The surface this nanobody covers is made of two helical stretches, with nearby loop and strand residues, and it mixes charged side chains with hydrophobic ones. It belongs to a catechol 2,3-dioxygenase-like enzyme of the lactoylglutathione lyase family, from Cytophagales. All structures and outcomes here are computed, and none has been measured.

Target sequence: MKHLIFILMMGYGLFATAQDFQPKAKIDHLAIVVDDLQRSTSFYEDVFGLTEITNQTQNPDIRWYQFADGVELHIIKRSKEGIRVKKDLHLAVAINNLDAFMKMLDEKGVAYENWPGKPAQSNTRPDGIRQVYLQDPDGYWIEVNDADRF

Starting nanobody: QVQLVESGGGMVQPGGSLRLSCAASGFTFSRYNMAWVRRAPGKGPEWVSTIIRSGSKTYYADSVKGRFTISRDNAKNTLYLQMNSLKPEDTALYYCARALYFFSRHPLAFIDYWGQGTQVTVSS

A model of the two together, with the target as the first chain:
Amino acid sequence: MKHLIFILMMGYGLFATAQDFQPKAKIDHLAIVVDDLQRSTSFYEDVFGLTEITNQTQNPDIRWYQFADGVELHIIKRSKEGIRVKKDLHLAVAINNLDAFMKMLDEKGVAYENWPGKPAQSNTRPDGIRQVYLQDPDGYWIEVNDADRF
Amino acid sequence: QVQLVESGGGMVQPGGSLRLSCAASGFTFSRYNMAWVRRAPGKGPEWVSTIIRSGSKTYYADSVKGRFTISRDNAKNTLYLQMNSLKPEDTALYYCARALYFFSRHPLAFIDYWGQGTQVTVSS
């Protein structure tokens, strides 16, 4: 009895530590390549309220920003050769008030559309979340929605 | 092939008026925000005014508020600047500009096309 329990406890312990890895992932950051740092940094500050954080690379062509939840955006000035932009590939951002955000976009002259492409309108996803789509200064697509994250 | 062609500049006495026009071509005018920018002799560019693509909102530099009026005619692809109560300080080369966005802290940062400019000279 004691020998069998000891073997099972050791076997379970080794088996548990060696074979119990369950990957858990969180988004750490996004990186985007842009033509003009000041243009892109100003856009993300003014439209999304992102906060600049210390750029640990010390590269002057790179600026680091964070969203409200601490997920980072890395903005990199580099050639965009070979980058193709499509609406189907987009960042999705939850906003604390979609109606107020849409009004702000209108006042700033930032164009937006719904998923089918109808200008200055939203649509509702099948899960009941409202969304709009806009492009940043480099043409990258961003979904902005009212998912409850606040 | 974006083209922005300014006209209506000239010499005027202090207190006078001028109306600038900008003919736009090579893009869908009604889809873009438009601006006026000026450059005085030996100075860098100074943002003057912006009008949103629909015409529903207009913005002005403090130095021109109450004296200048920006407008647009989307059917004629034309941007305007009505300049009243002109001062010698308004002497500059005035550019029509296409703007991606309007952010009051960075109004020049979002200009992607410029015209050649029209000269405005305010002097006795």

Each step makes several edits to the current lead, the best binder so far.

What happens with L100→F, Y101→F and F102→M in CDR3? L100 grazes target R39 and G109, and F102 shares a backbone hydrogen bond with target K108. Y101 rests against target F43, V110 and P137 and hydrogen-bonds to the Q135 backbone.

The variant scores far below the starting design and has no reliable placement on the target. Losing the Y101 hydroxyl may matter, though the edits cannot be separated.

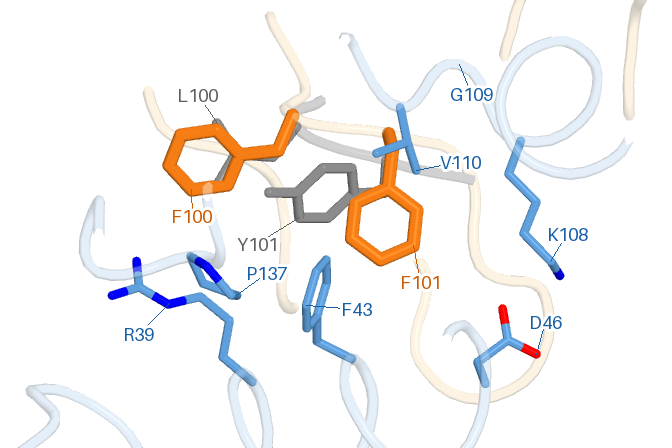
Y101→F and L100→F are shown near target R39, F43, V110 and P137, with old side chains gray, new ones orange and target residues blue. The close-ups each come from a single predicted structure, whose polar contacts are dashed; the text goes by what most predictions agree on, which may be fewer bonds.

How do K57→H, Y101→V and F102→E fare? K57, in CDR2, brushes target E107, while Y101 covers the target's hydrophobic patch around F43 and F102 bonds to its K108 backbone.

Predicted binding is much weaker, and no clear complex emerges. Valine is probably too short to replace the ring, and glutamate may suit the nearby acidic surface poorly.

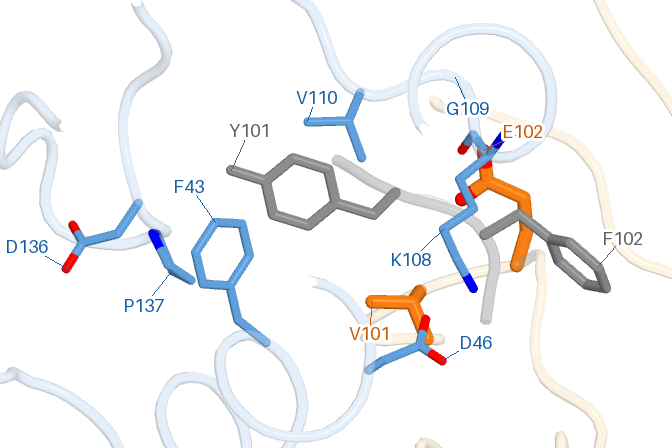
Y101→V and F102→E appear with target F43, D46, K108 and V110.

What follows from L100→D, Y101→R and F110→W? L100 lies at the edge of target R39, Y101 sits on the hydrophobic patch, and F110, also in CDR3, leans on target R39, S42 and F43.

The set is predicted to be strongly deleterious, leaving the binding position uncertain. Placing charges on and beside a hydrophobic patch is a plausible cost.

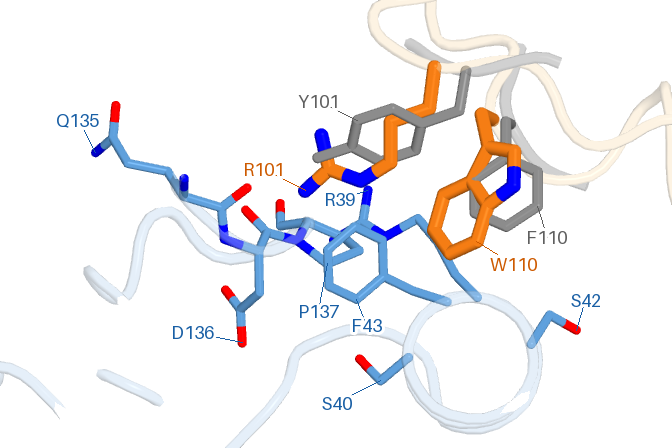
Y101→R and F110→W are laid onto the earlier design's pose beside target R39, S42, F43 and P137.

What about K57→R with F102→Y? The lysine only just reaches target E107, and the phenylalanine meets target K108 through its backbone.

The modelled interface improves, and both edits enter the current lead. R57 lies against target E107 and forms a salt bridge, Y102 keeps the backbone bond, and Y101 gains a hydrogen bond to the target's D136 backbone. Arginine's longer reach may explain the gain, but neither edit is tested alone.

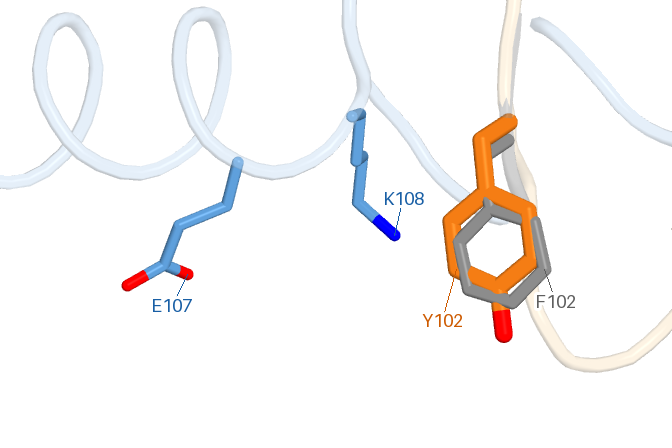
F102→Y is shown beside target E107 and K108.

How does the design respond to R53→G, Y102→W and F110→H? R53, in CDR2, hydrogen-bonds to the target's G109 backbone and rests on its A111. Y102 bonds to target K108, and F110 covers target R39, S42 and F43.

It scores far below the current lead, without a dependable pose. Glycine cannot supply arginine's side-chain contacts, and histidine offers less hydrophobic surface than phenylalanine, so both may contribute.

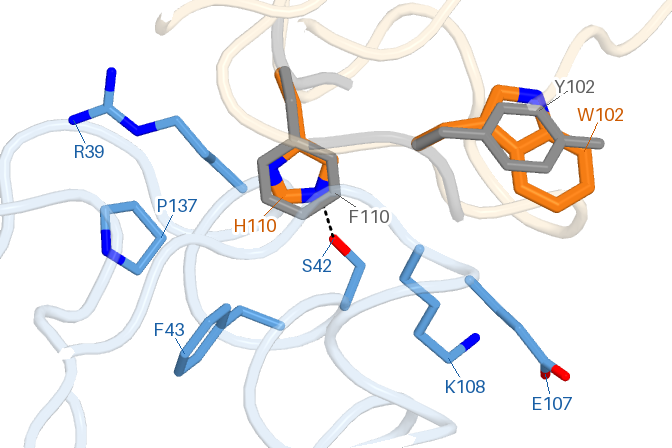
F110→H and Y102→W are drawn with target R39, S42, F43 and K108.

What is the effect of N33→S and Y102→E? N33, in CDR1, nestles against target G109 and hydrogen-bonds to its backbone, while Y102 pairs with the backbone of target K108.

The modelled interface deteriorates severely, and new contacts cannot be assigned. Serine may fall short of the target loop, and glutamate brings negative charge toward an acidic region.

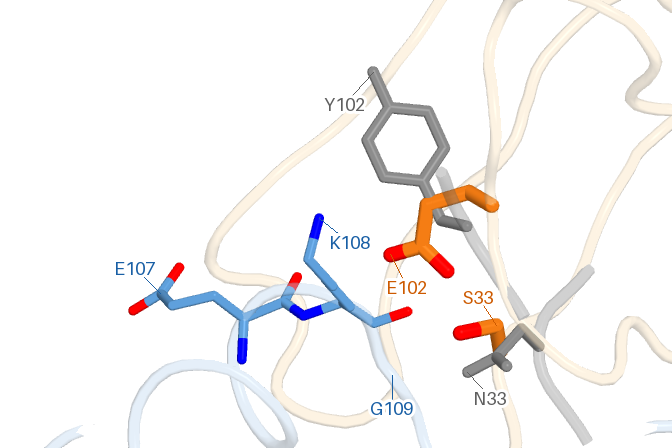
Y102→E and N33→S appear next to target E107, K108 and G109.

Where do N33→L and F103→I leave the design? N33 bonds to target G109, and F103, in CDR3, lies among target S42, F43, D46, V47, K108 and V110.

Predicted binding is far weaker, with no settled arrangement of the two proteins. Leucine has no side-chain hydrogen-bonding group, and branched isoleucine probably fills the space of a flat ring badly.

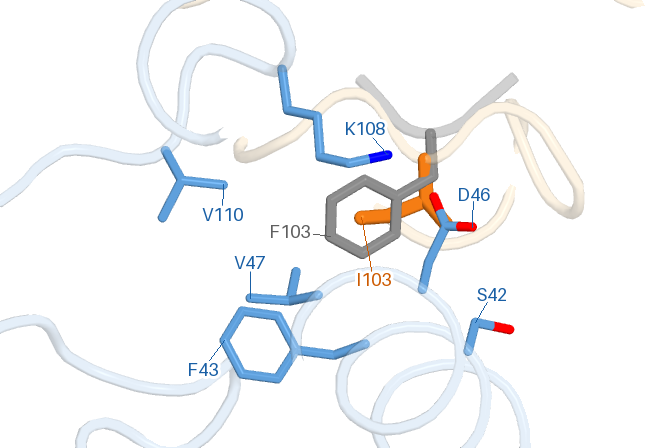
F103→I is shown among target S42, F43, D46, V47, K108 and V110.

What comes of R53→K and L100→W? R53 engages target G109 and A111, whereas L100 only skims target R39, G109 and P137.

This pair is predicted to be highly deleterious, and its placement is unreliable. Lysine keeps the charge but may miss arginine's hydrogen-bond geometry, or tryptophan may crowd CDR3.

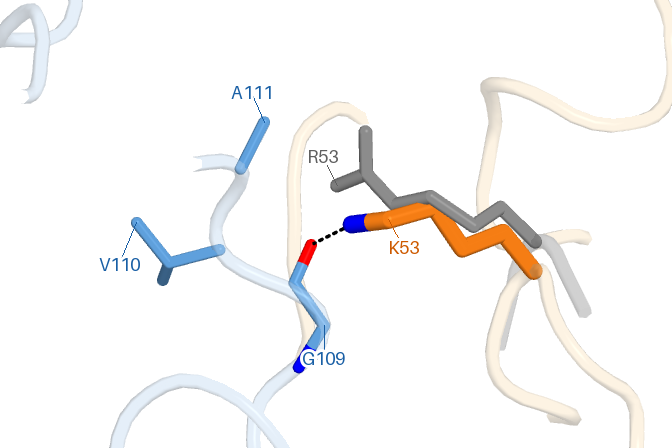
R53→K is drawn beside target G109, V110 and A111.

How do Y102→D, F103→V and F110→K compare with the current lead? Y102 bonds to the target's K108 backbone, F103 touches both helical stretches, and F110 lies over target R39, S42 and F43.

They score far below it and yield no trustworthy complex. Replacing these rings with small or charged side chains likely removes much of the hydrophobic packing of CDR3.

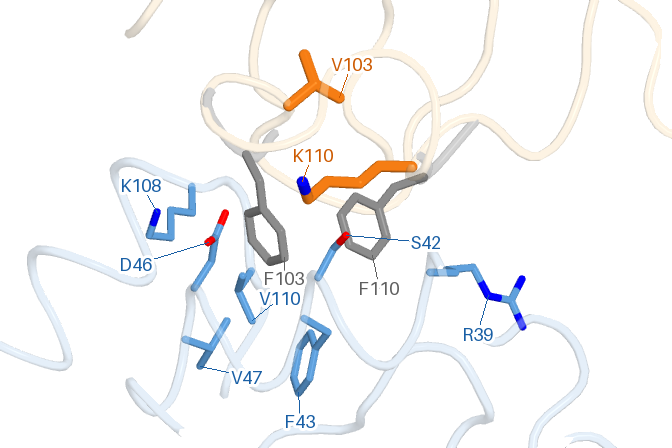
F103→V and F110→K are laid onto the earlier design's pose near target R39, F43, V47 and K108.

What do R57→N, Y59→G and R105→K do? R57 forms a salt bridge with target E107, and Y59, also in CDR2, hydrogen-bonds to that residue's backbone. In the current lead, R105 of CDR3 forms salt bridges with target E45 and D46.

The step is predicted to be about neutral and is not carried forward. N57 hydrogen-bonds to the target's E107 backbone, G59 makes no lasting contact, and K105 merely grazes target D46. The new bond may replace that of Y59, but the contacts do not explain why losing the salt bridges costs so little.

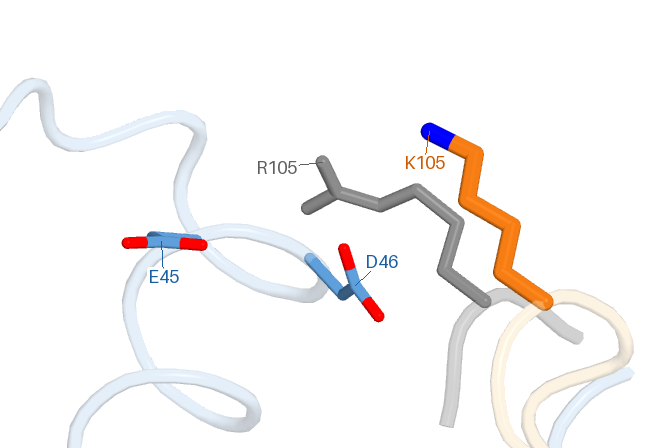
R105→K is shown with target E45 and D46.

What results from N33→K and H106→E? N33 sits against target G109, and H106, in CDR3, hydrogen-bonds to target Q38 in the current lead.

Predicted binding becomes much weaker, and the pose is left in doubt. Lysine may be too long for the close approach to the target loop, though glutamate could share the blame.

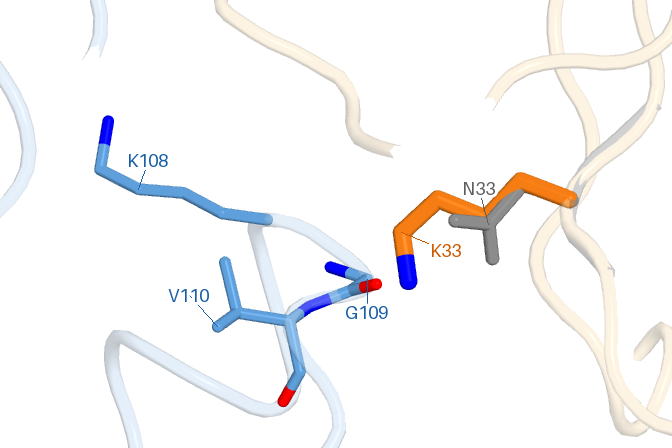
N33→K is laid onto the earlier design's pose beside target K108, G109 and V110.

How does Y101→I with R105→D turn out? Y101 covers the hydrophobic patch and bonds to the backbone of target Q135 and D136, while R105 pairs with target E45 and D46.

The modelled interface deteriorates sharply, leaving no contacts that can be trusted. Isoleucine lacks tyrosine's reach and hydroxyl, and the target's acidic pair probably repels aspartate.

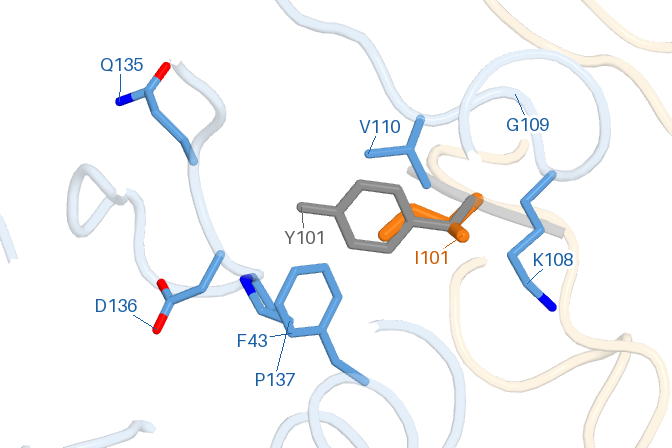
Y101→I appears with target F43, V110, Q135, D136 and P137.

What if the edits are R57→D, Y101→M and R105→H? The arginines pair with target E107 and with target E45 and D46, respectively, and Y101 spans the patch from target F43 to Q135.

The variant scores below the current lead. M101 still lies against target F43 and V110 but loses the P137 contact and the hydrogen bonds. D57 only brushes target D106 and E107, as H105 does target D46. Flexible methionine seems to preserve part of tyrosine's role, and the lost polar contacts may account for the decline.

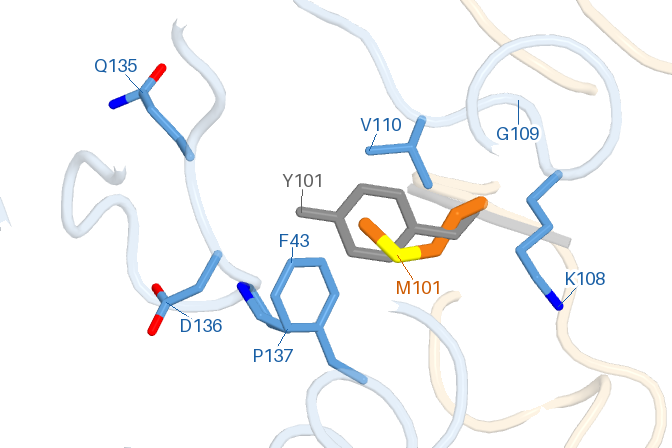
Y101→M is drawn near target F43, V110, Q135 and P137.

What happens with N33→Y and Y59→N? Both original residues hydrogen-bond to the target's backbone, N33 at G109 and Y59 at E107.

The combination is predicted to be severely deleterious, with no convincing binding position. A ring may not fit at position 33. That edit is the likelier cause, since Y59 was removed in an earlier neutral step.

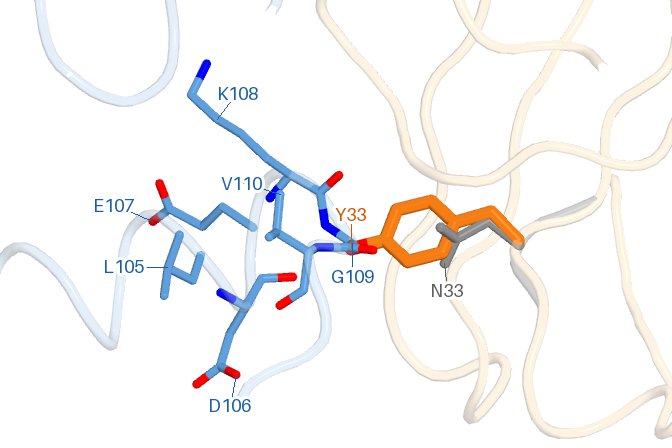
N33→Y is laid onto the earlier design's pose near target E107, K108 and G109.

How do S54→T, Y102→F and A109→L fare? S54, in CDR2, has no persistent target contact, Y102 shares a backbone bond with target K108, and A109, in CDR3, scarcely reaches target R39.

Predicted binding is much stronger, and this variant becomes the current lead. L109 presses against target Q38 and R39, and the backbones of binder L109 and I111 hydrogen-bond to that arginine. T54 still has no persistent contact, and F102 keeps the backbone bond. Meanwhile, F103 loses its packing against target V110, and F110 its packing against target S42 and F43. Leucine plausibly covers the hydrocarbon stems of the target's side chains and reseats CDR3, although its contribution is not isolated.

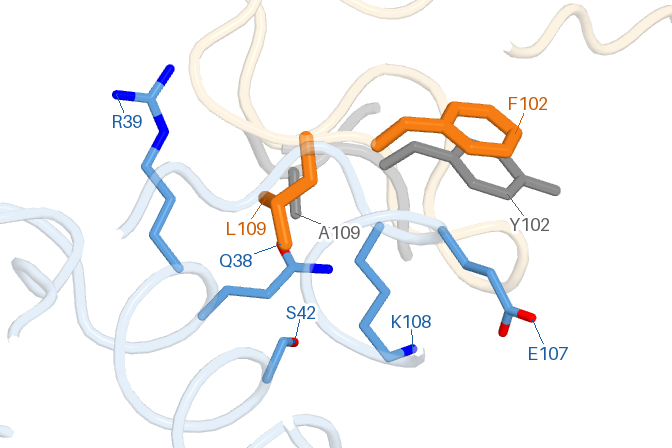
A109→L and Y102→F are shown with target Q38, R39, E107 and K108.

What follows from N33→I and R57→W? N33 retains its bond to target G109, and R57 now simply rests against target E107.

The variant scores far below the current lead and cannot be placed with confidence. Isoleucine cannot reproduce asparagine's side-chain hydrogen bonding, and bulky tryptophan may be a poor neighbor for the glutamate.

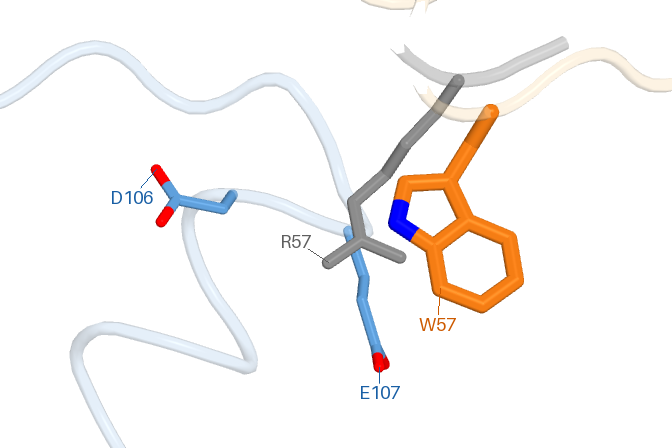
R57→W appears beside target D106 and E107.

The best design overall carries S54→T, K57→R and A109→L, with position 102 back at phenylalanine. It scores far above the start, and its interface is confidently predicted.

Final sequence: QVQLVESGGGMVQPGGSLRLSCAASGFTFSRYNMAWVRRAPGKGPEWVSTIIRTGSRTYYADSVKGRFTISRDNAKNTLYLQMNSLKPEDTALYYCARALYFFSRHPLLFIDYWGQGTQVTVSS

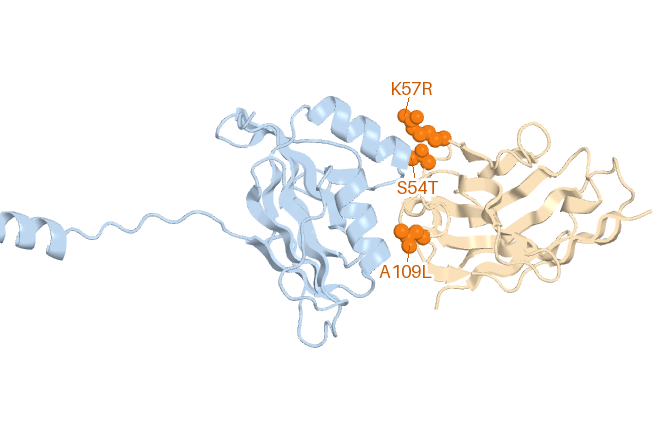
The whole final complex is shown with the target pale blue, the binder pale orange and the side chains that differ from the start as orange spheres.

The predictions favor a binder that combines hydrogen bonds to the target's backbone with aromatic packing around target F43, although grouped edits make each preference an inference. Binder N33 and R53 bond to target G109, with I52 packed alongside. Position 101 is best served by tyrosine, whose ring and hydroxyl suit a hydrophobic patch edged by backbone. Phenylalanine is favored at 103 and 110, and either phenylalanine or tyrosine fits at 102. The higher-scoring designs add arginine at 57 against target E107, and the best adds leucine at 109 against target Q38 and R39. Binder Y59 and R105 make polar contacts but appear more replaceable.

The predictions disfavor every tested combination that replaces binder N33, R53, Y101, F103 or F110. They also argue against large rings or aspartate at 100, and against acidic side chains at 57, 102, 105 and 106, near a target surface that already carries several acidic residues.